# Changes to a minibinder against an iron-sulfur cluster biosynthesis family protein

The target was an iron-sulfur cluster biosynthesis family protein from Companilactobacillus.

Target sequence: MKLNIKPQAKEYLANKIPTKSNLLLTTTDGANNYANNSATCALVYSFQLIIINKPDSKFSIAVDNNAGYQIWMNPAEEYLFNDGLNLDFSHGSLVLSDNGGVMDSAVPVIDWRNLVK

Starting binder: HPSPEEEAIKDFLREIILRILEILKSKGYASDEMIDHVRRPVEGKIIRSPHMLAKIVRNLMKLIIKNAQ

This is the structural model for those sequences.
């Protein structure tokens, strides 16, 4: 699994998080531990980038990238992704796409590092 | 505005996805977690993009082909 992070998205992320940060690429569906409670009523299937301090064993798929982040995915969500993953920044938001087209045009970055376990 | 033809295509793709999930479950080709993760947004019609529905069909079919070899 490879994610191409476009220059504008790379700059945006560098302003929000340190290099080598641990990130999860996942949905906002209420089926995982990082679900946003308000997202359980979403009318549109949506994605998020989550900043974590410790690896999570449920997220065992490594996502290779060109920005030096440690990015992980849940095997149960692999069916949502084709080859040619891109993360871009457009109109004030991160845009996730693959060879099938745009997947989410407003991907939030959610910081779980400050949440007490 | 989605056309009536586009809405019919989306409903057809949703039916195909749900049928494929039955096969994956009966053959044990996918975990219950993955099957549930697909089923919920498809049944709830949360996935409104025909491109996303088609992607899911394609990727679930690849999973069947991989496990049937």
């Amino acid at each position: 699994m490879k994610l191409n992070i476009k220059p504008q998205a790379k700059e945006y992320l560098a302003n929000k998080i340190p290099t080598k940060s641990n990130l999860l690429l996942t949905t906002t569906d209420g089926a995982n531990n990082y679900a946003n409670n308000s997202a359980t009523c979403a009318l549109v299937y949506s994605f998020q980038l989550i900043i974590i301090n410790k690896p999570d064993s449920k997220f065992s798929i490594a996502v290779d990238n060109n920005a030096g982040y440690q990015i992980w995915m849940n095997p149960a969500e692999e069916y949502l992704f084709n080859d040619g993953l891109n993360l871009d920044f457009s109109h004030g938001s991160l845009v996730l796409s693959d060879n099938g087209g745009v997947m989410d045009s407003a991907v939030p970055v959610i910081d779980w590092r400050n949440l007490v376990k | 505005h989605p056309s009536p033809e586009e809405e019919a295509i989306k409903d057809f793709l949703r039916e195909i996805i749900l049928r494929i999930l039955e096969i994956l479950k009966s053959k044990g080709y996918a975990s219950d977690e993955m099957i549930d993760h697909v089923r919920r947004p498809v049944e709830g019609k949360i996935i409104r993009s025909p491109h996303m529905l088609a992607k899911i069909v394609r990727n679930l079919m690849k999973l069947i082909i991989k496990n049937a070899q």

All structures and binding outcomes here were computed, not measured.

## Glutamate 33 to aspartate, methionine 52 to glutamate

These binder changes were predicted to impair binding. Glu33 in helix 2 had rested against target Ala76, while Met52 in helix 3 had grazed target Leu80. The mutant could not be placed reliably, though a charge beside that leucine may have been unfavorable. The starting binder remained the working design.

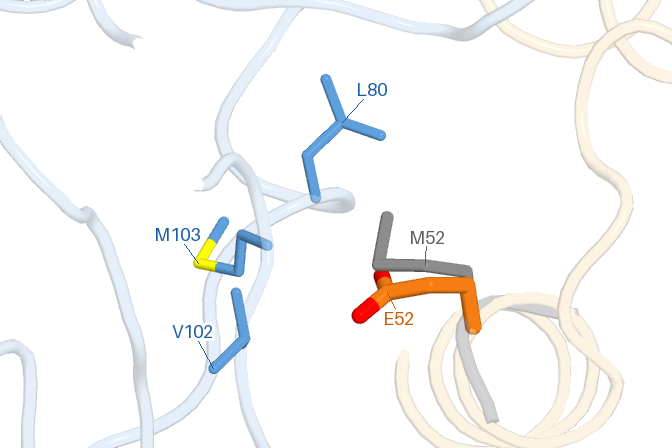
Methionine 52 to glutamate, overlaid on the earlier pose near target Leu80, Val102 and Met103, with the old side chain gray, the new orange and target residues blue. Only one of the repeated predictions is pictured each time, with dashes for its possible hydrogen bonds; only those that persist from model to model count as bonds in the text.

## Glutamate 33 to leucine, lysine 55 to arginine

This pair was predicted to improve binding and entered the working design. Like lysine, Arg55 formed a salt bridge with target Asp98 and hydrogen-bonded to the Leu80 backbone, but it also bonded to the target's Gly101 backbone and lay against Met103. Arginine's broad guanidinium group can serve several acceptors at once, a plausible advantage. Leu33 only brushed target Ala76, but may also have contributed.

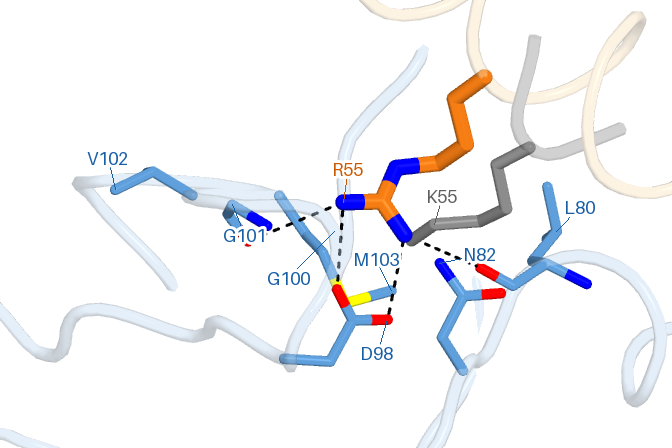
Lysine 55 to arginine among target Leu80, Asp98, Gly101 and Met103.

## Histidine 37 to aspartate, proline 41 to valine

Predicted binding improved greatly, and both changes were kept. His37 had contacted target Ala76 and Glu77; Asp37 instead sat against Ala76 and Tyr79, hydrogen-bonding to the tyrosine. Pro41 had leaned on target Tyr45, whereas Val41 just reached Tyr79.

The binder shifted, its Ile47 leaving target Tyr45 and forming a backbone hydrogen bond with Asp29. Binder His1 and Arg48 gained contacts with target Cys41 and Thr27, respectively. Removing proline may have relaxed helix 2, but neither change was tested alone.

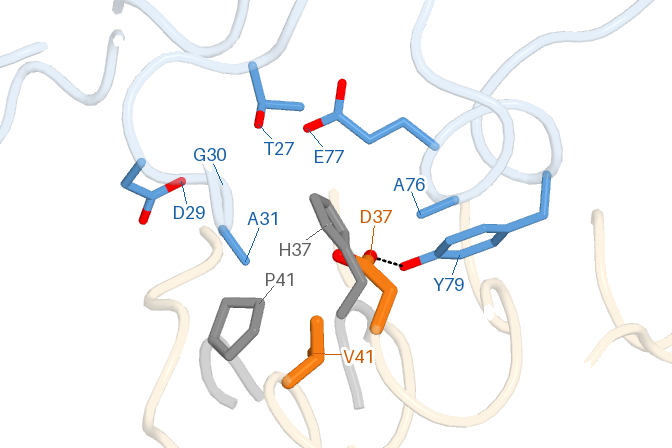
Histidine 37 to aspartate and proline 41 to valine, with target Asp29, Ala76, Glu77 and Tyr79.

## Leucine 33 to arginine, aspartate 37 to lysine

The mutant was predicted to impair binding severely and was dropped. Both original residues had touched target Ala76, and Asp37 had bonded to target Tyr79. No dependable arrangement emerged; two long, positive side chains perhaps suited this largely nonpolar patch poorly.

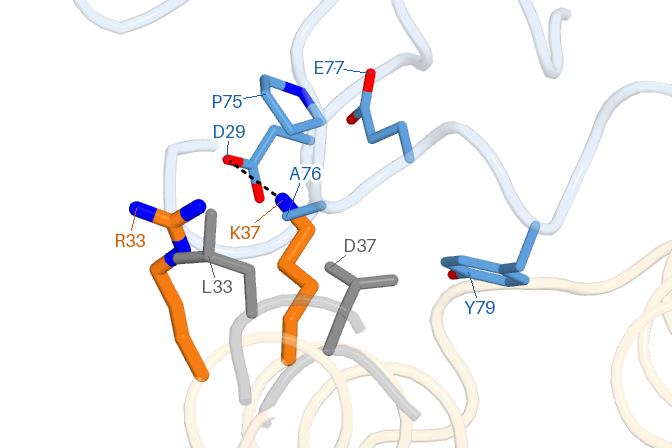
Leucine 33 to arginine and aspartate 37 to lysine near target Ala76, Glu77 and Tyr79.

## Methionine 34 to glutamine, isoleucine 46 to methionine

A large loss of binding was predicted, so the working design stood. Met34 had pressed against target Tyr79, and the binder's loop residue Ile46 against target Gly30. Polar glutamine may be a poorer partner for the ring, although the mutant's placement was too uncertain to tell.

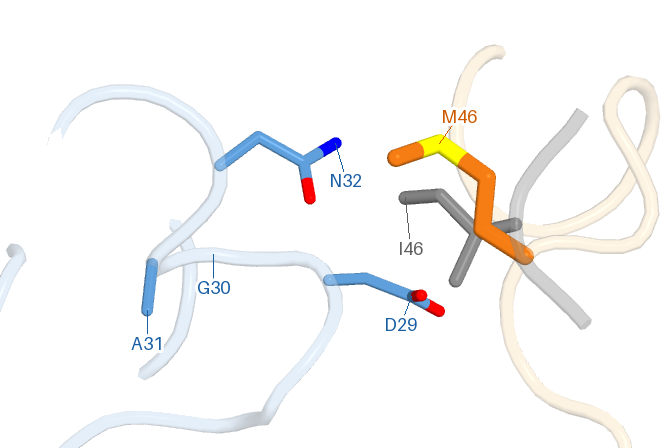
Isoleucine 46 to methionine beside target Asp29, Gly30 and Ala31.

## Arginine 55 to methionine, leucine 60 to isoleucine

Together these changes sharply impaired predicted binding and were discarded. Methionine cannot reproduce Arg55's salt bridge to target Asp98 or its hydrogen bond to the Leu80 backbone, a likely cost. Leu60 had only skimmed target Tyr79, but isoleucine is less favorable in helices. The new contacts were unresolved.

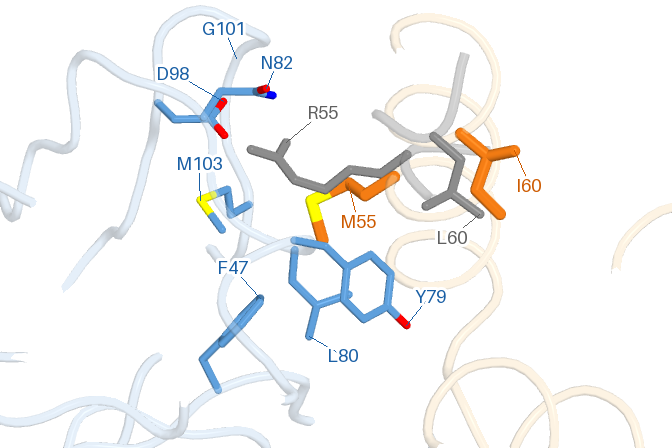
Arginine 55 to methionine and leucine 60 to isoleucine, with target Tyr79, Leu80 and Asp98.

## Methionine 34 to glutamine, valine 38 to alanine

This mutant was predicted to impair binding and was set aside. Gln34 met target Ala76 instead of Tyr79, while Ala38 kept valine's contact with that tyrosine. The binder moved, bringing its Asp37 near target Glu77. Thinner nonpolar cover on the ring and repulsion between the acids could both have mattered.

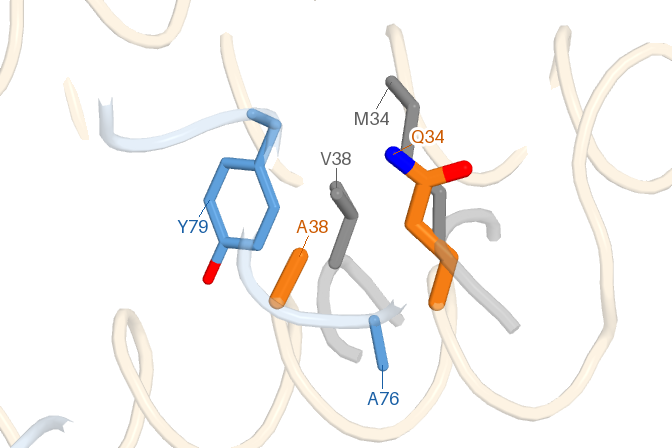
Methionine 34 to glutamine and valine 38 to alanine beside target Ala76 and Tyr79.

## Methionine 34 to isoleucine, valine 42 to alanine

Binding was predicted to improve, and the working design took both changes. Where Met34 had contacted target Tyr79, Ile34 spanned Ala76 and Tyr79, and binder Leu60 also settled against the tyrosine. Compact, branched isoleucine seemingly fitted this patch better. Position 42 made no consistent target contact before or after, though an indirect effect remained possible.

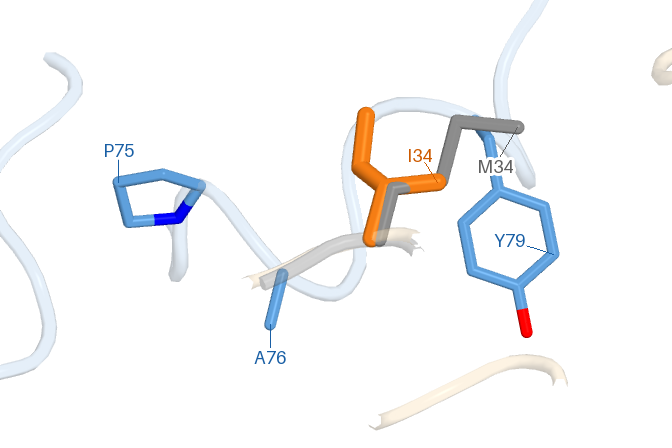
Methionine 34 to isoleucine near target Pro75, Ala76 and Tyr79.

## Leucine 33 to methionine, arginine 40 to tyrosine

Predicted binding fell steeply, and neither change was retained. Leu33 had lain against target Ala76, and Arg40 against target Ala31. With no trustworthy model of the new complex, the contacts did not explain the loss.

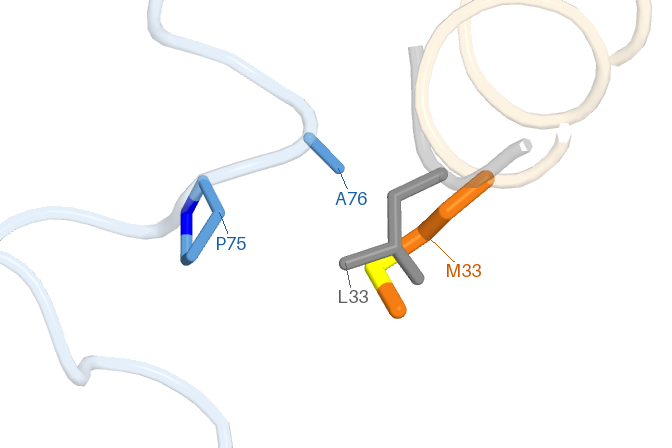
Leucine 33 to methionine, overlaid on the earlier pose near target Pro75 and Ala76.

## Histidine 1 to tyrosine, isoleucine 56 to tyrosine

The two tyrosines were predicted to impair binding greatly and were rejected. Tyr1 lost histidine's contact with target Cys41. Tyr56 still touched target Tyr79 and Leu80, but despite new contacts elsewhere, binder Asp37 no longer packed against target Ala76 and Tyr79. The bulkier residue at 56 may have disturbed the seating of helix 2.

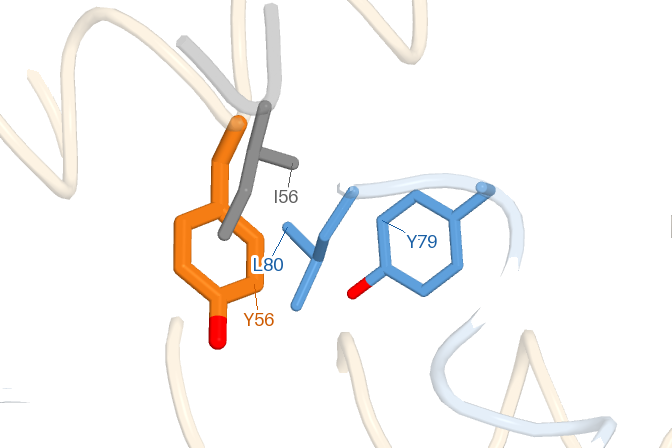
Isoleucine 56 to tyrosine beside target Tyr79 and Leu80.

## Isoleucine 34 to phenylalanine, aspartate 37 to glutamate

Modelled binding was strongly impaired, leaving the working design unchanged. Ile34 and Asp37 had both fitted against target Ala76 and Tyr79. Enlarging both may have crowded that patch, but the mutant had no reliable pose to confirm this.

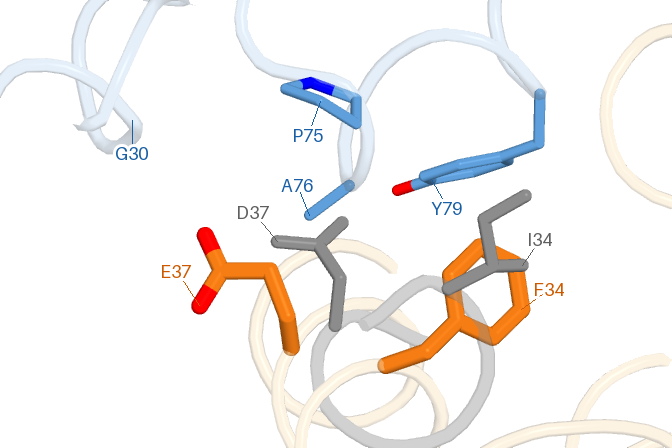
Isoleucine 34 to phenylalanine and aspartate 37 to glutamate near target Ala76 and Tyr79.

## Aspartate 37 to leucine, isoleucine 46 to leucine

This pair was predicted to weaken binding greatly and was not kept. Leucine's side chain cannot replace Asp37's hydrogen bond to target Tyr79, while Ile46 had only grazed target Asp29 and Ala31. That pointed tentatively to position 37, although the mutant's contacts could not be established.

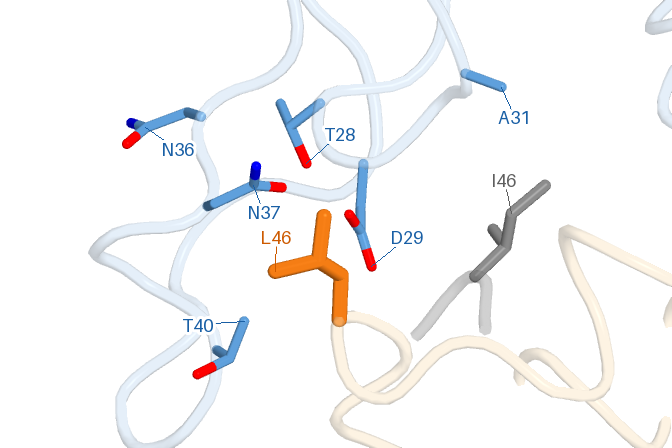
Isoleucine 46 to leucine, overlaid on the earlier pose near target Asp29 and Ala31.

## Arginine 48 to lysine, arginine 55 to tyrosine

Replacing these arginines severely impaired predicted binding, so both stayed. Lys48 traded hydrogen bonds to target Thr27 and the Asp29 backbone for a salt bridge with Asp29. Tyr55 lay against target Phe47 and Leu80 and kept the Leu80 backbone bond, but lost the links to Asp98, Gly101 and Met103. The new contacts apparently could not compensate for the arginines' polar networks.

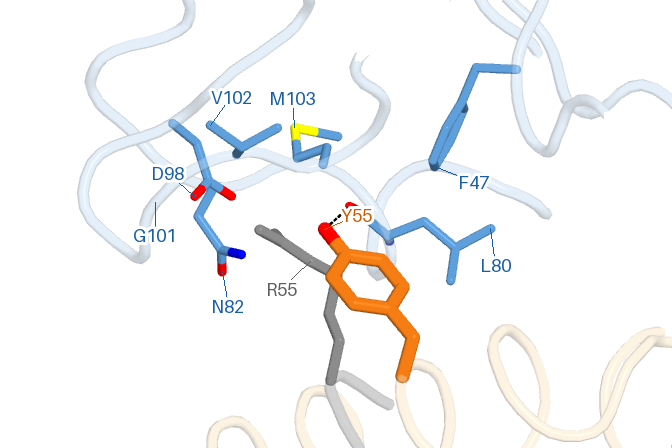
Arginine 55 to tyrosine among target Phe47, Leu80, Asp98 and Met103.

## Leucine 33 to isoleucine, aspartate 37 to serine

The prediction was for much weaker binding, and the mutant was dropped. Both new residues still touched target Ala76. Ser37 hydrogen-bonded to that alanine's backbone and to target Tyr79, but lacked aspartate's packing against the tyrosine. Binder Arg40 and Ile47 also lost packing against target Ala31 and Asp29, respectively. These modest differences did not clearly explain so large a loss.

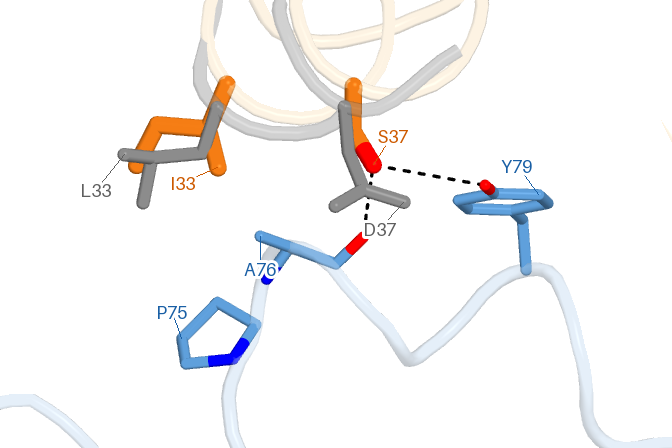
Leucine 33 to isoleucine and aspartate 37 to serine beside target Ala76 and Tyr79.

## Arginine 55 to alanine, isoleucine 56 to valine

These changes were predicted to impair binding heavily and were discarded. Alanine cannot reach Arg55's target partners, including Asp98, and valine offers less surface than Ile56 had to target Tyr79 and Leu80. Either could have contributed; no convincing bound arrangement was found.

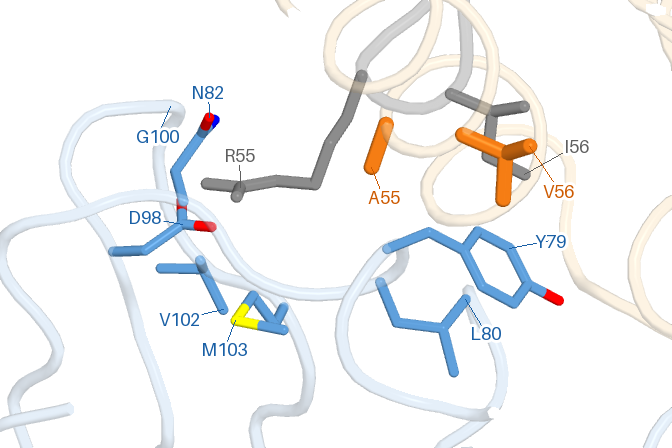
Arginine 55 to alanine and isoleucine 56 to valine near target Tyr79, Leu80 and Asp98.

## Histidine 51 to methionine, isoleucine 56 to valine

Predicted binding declined, and the working design stood. Met51 lost histidine's hydrogen bond to the target's Val102 backbone and found no lasting replacement. Val56 reached target Tyr79 but no longer Leu80, and binder Arg48 let go of target Thr27. Helix 3 and the preceding loop may both have been less well anchored.

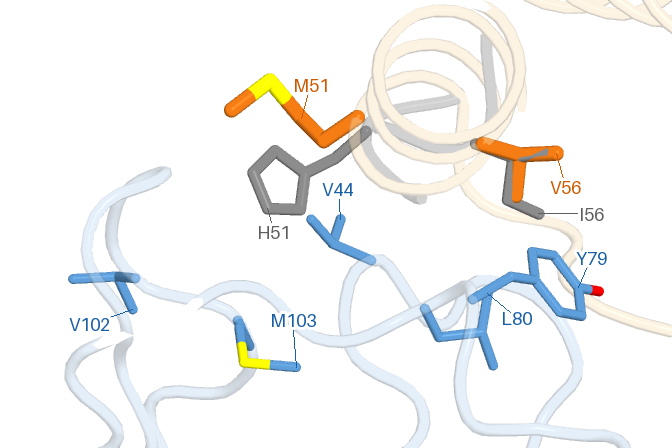
Histidine 51 to methionine and isoleucine 56 to valine, with target Tyr79, Leu80 and Val102.

## Isoleucine 34 to methionine, isoleucine 46 to arginine

This mutant was predicted to impair binding greatly and was rejected. It removed Ile34, which had spanned target Ala76 and Tyr79, and added a charge where Ile46 had brushed target Asp29 and Ala31. Any attraction to Asp29 seemed insufficient, though uncertain placement left the cause open.

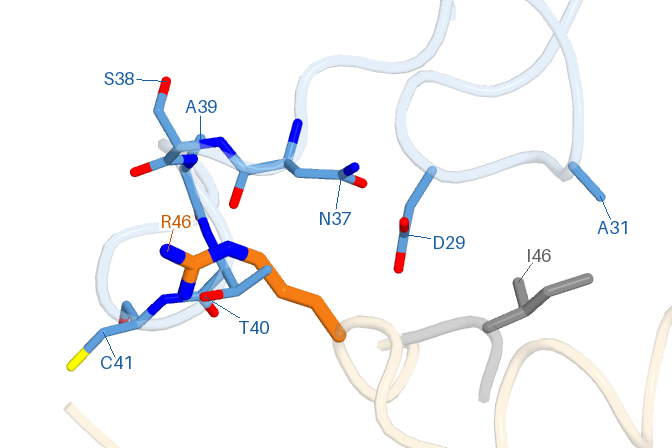
Isoleucine 46 to arginine, overlaid on the earlier pose near target Asp29 and Ala31.

## What the predictions favored

The best design carried Leu33, Ile34, Asp37, Val41, Ala42 and Arg55, and was predicted to bind far better than the starting binder, with a confidently modelled interface.

Final binder: HPSPEEEAIKDFLREIILRILEILKSKGYASDLIIDDVRRVAEGKIIRSPHMLARIVRNLMKLIIKNAQ

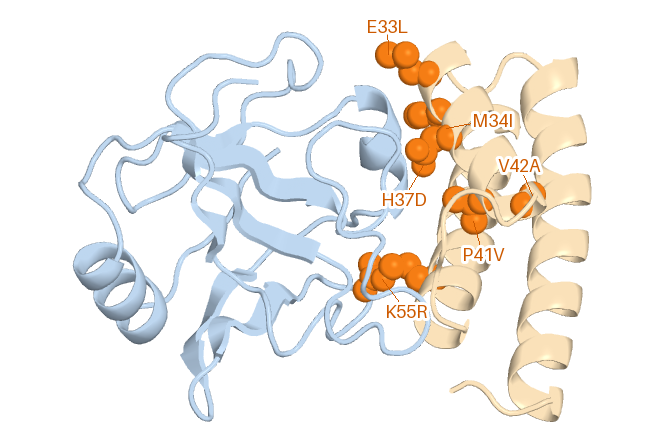
The final complex, with the target pale blue, the binder pale orange and side chains that differ from the start as orange spheres.

Because changes came in pairs, preferences at single positions remained inferences. The predictions favored aliphatic side chains around target Ala76, Tyr79 and Leu80, supplied by binder Leu33, Ile34, Val38, Met52, Ile56 and Leu60. At binder position 37 they favored aspartate, which both packed against and hydrogen-bonded to target Tyr79.

Around that patch, they favored hydrogen-bond donors on the binder: Arg55 for target Asp98 and nearby backbone, Arg48 for target Thr27 and Asp29, and His51 for target Val102. Binder Asn59, never varied, bonded to target Asn82 and the Tyr79 and Leu80 backbones.

The predictions argued against replacing binder Arg55 or Asp37, placing glutamine or phenylalanine at 34, putting an acid at 52, and either enlarging or shrinking Ile56.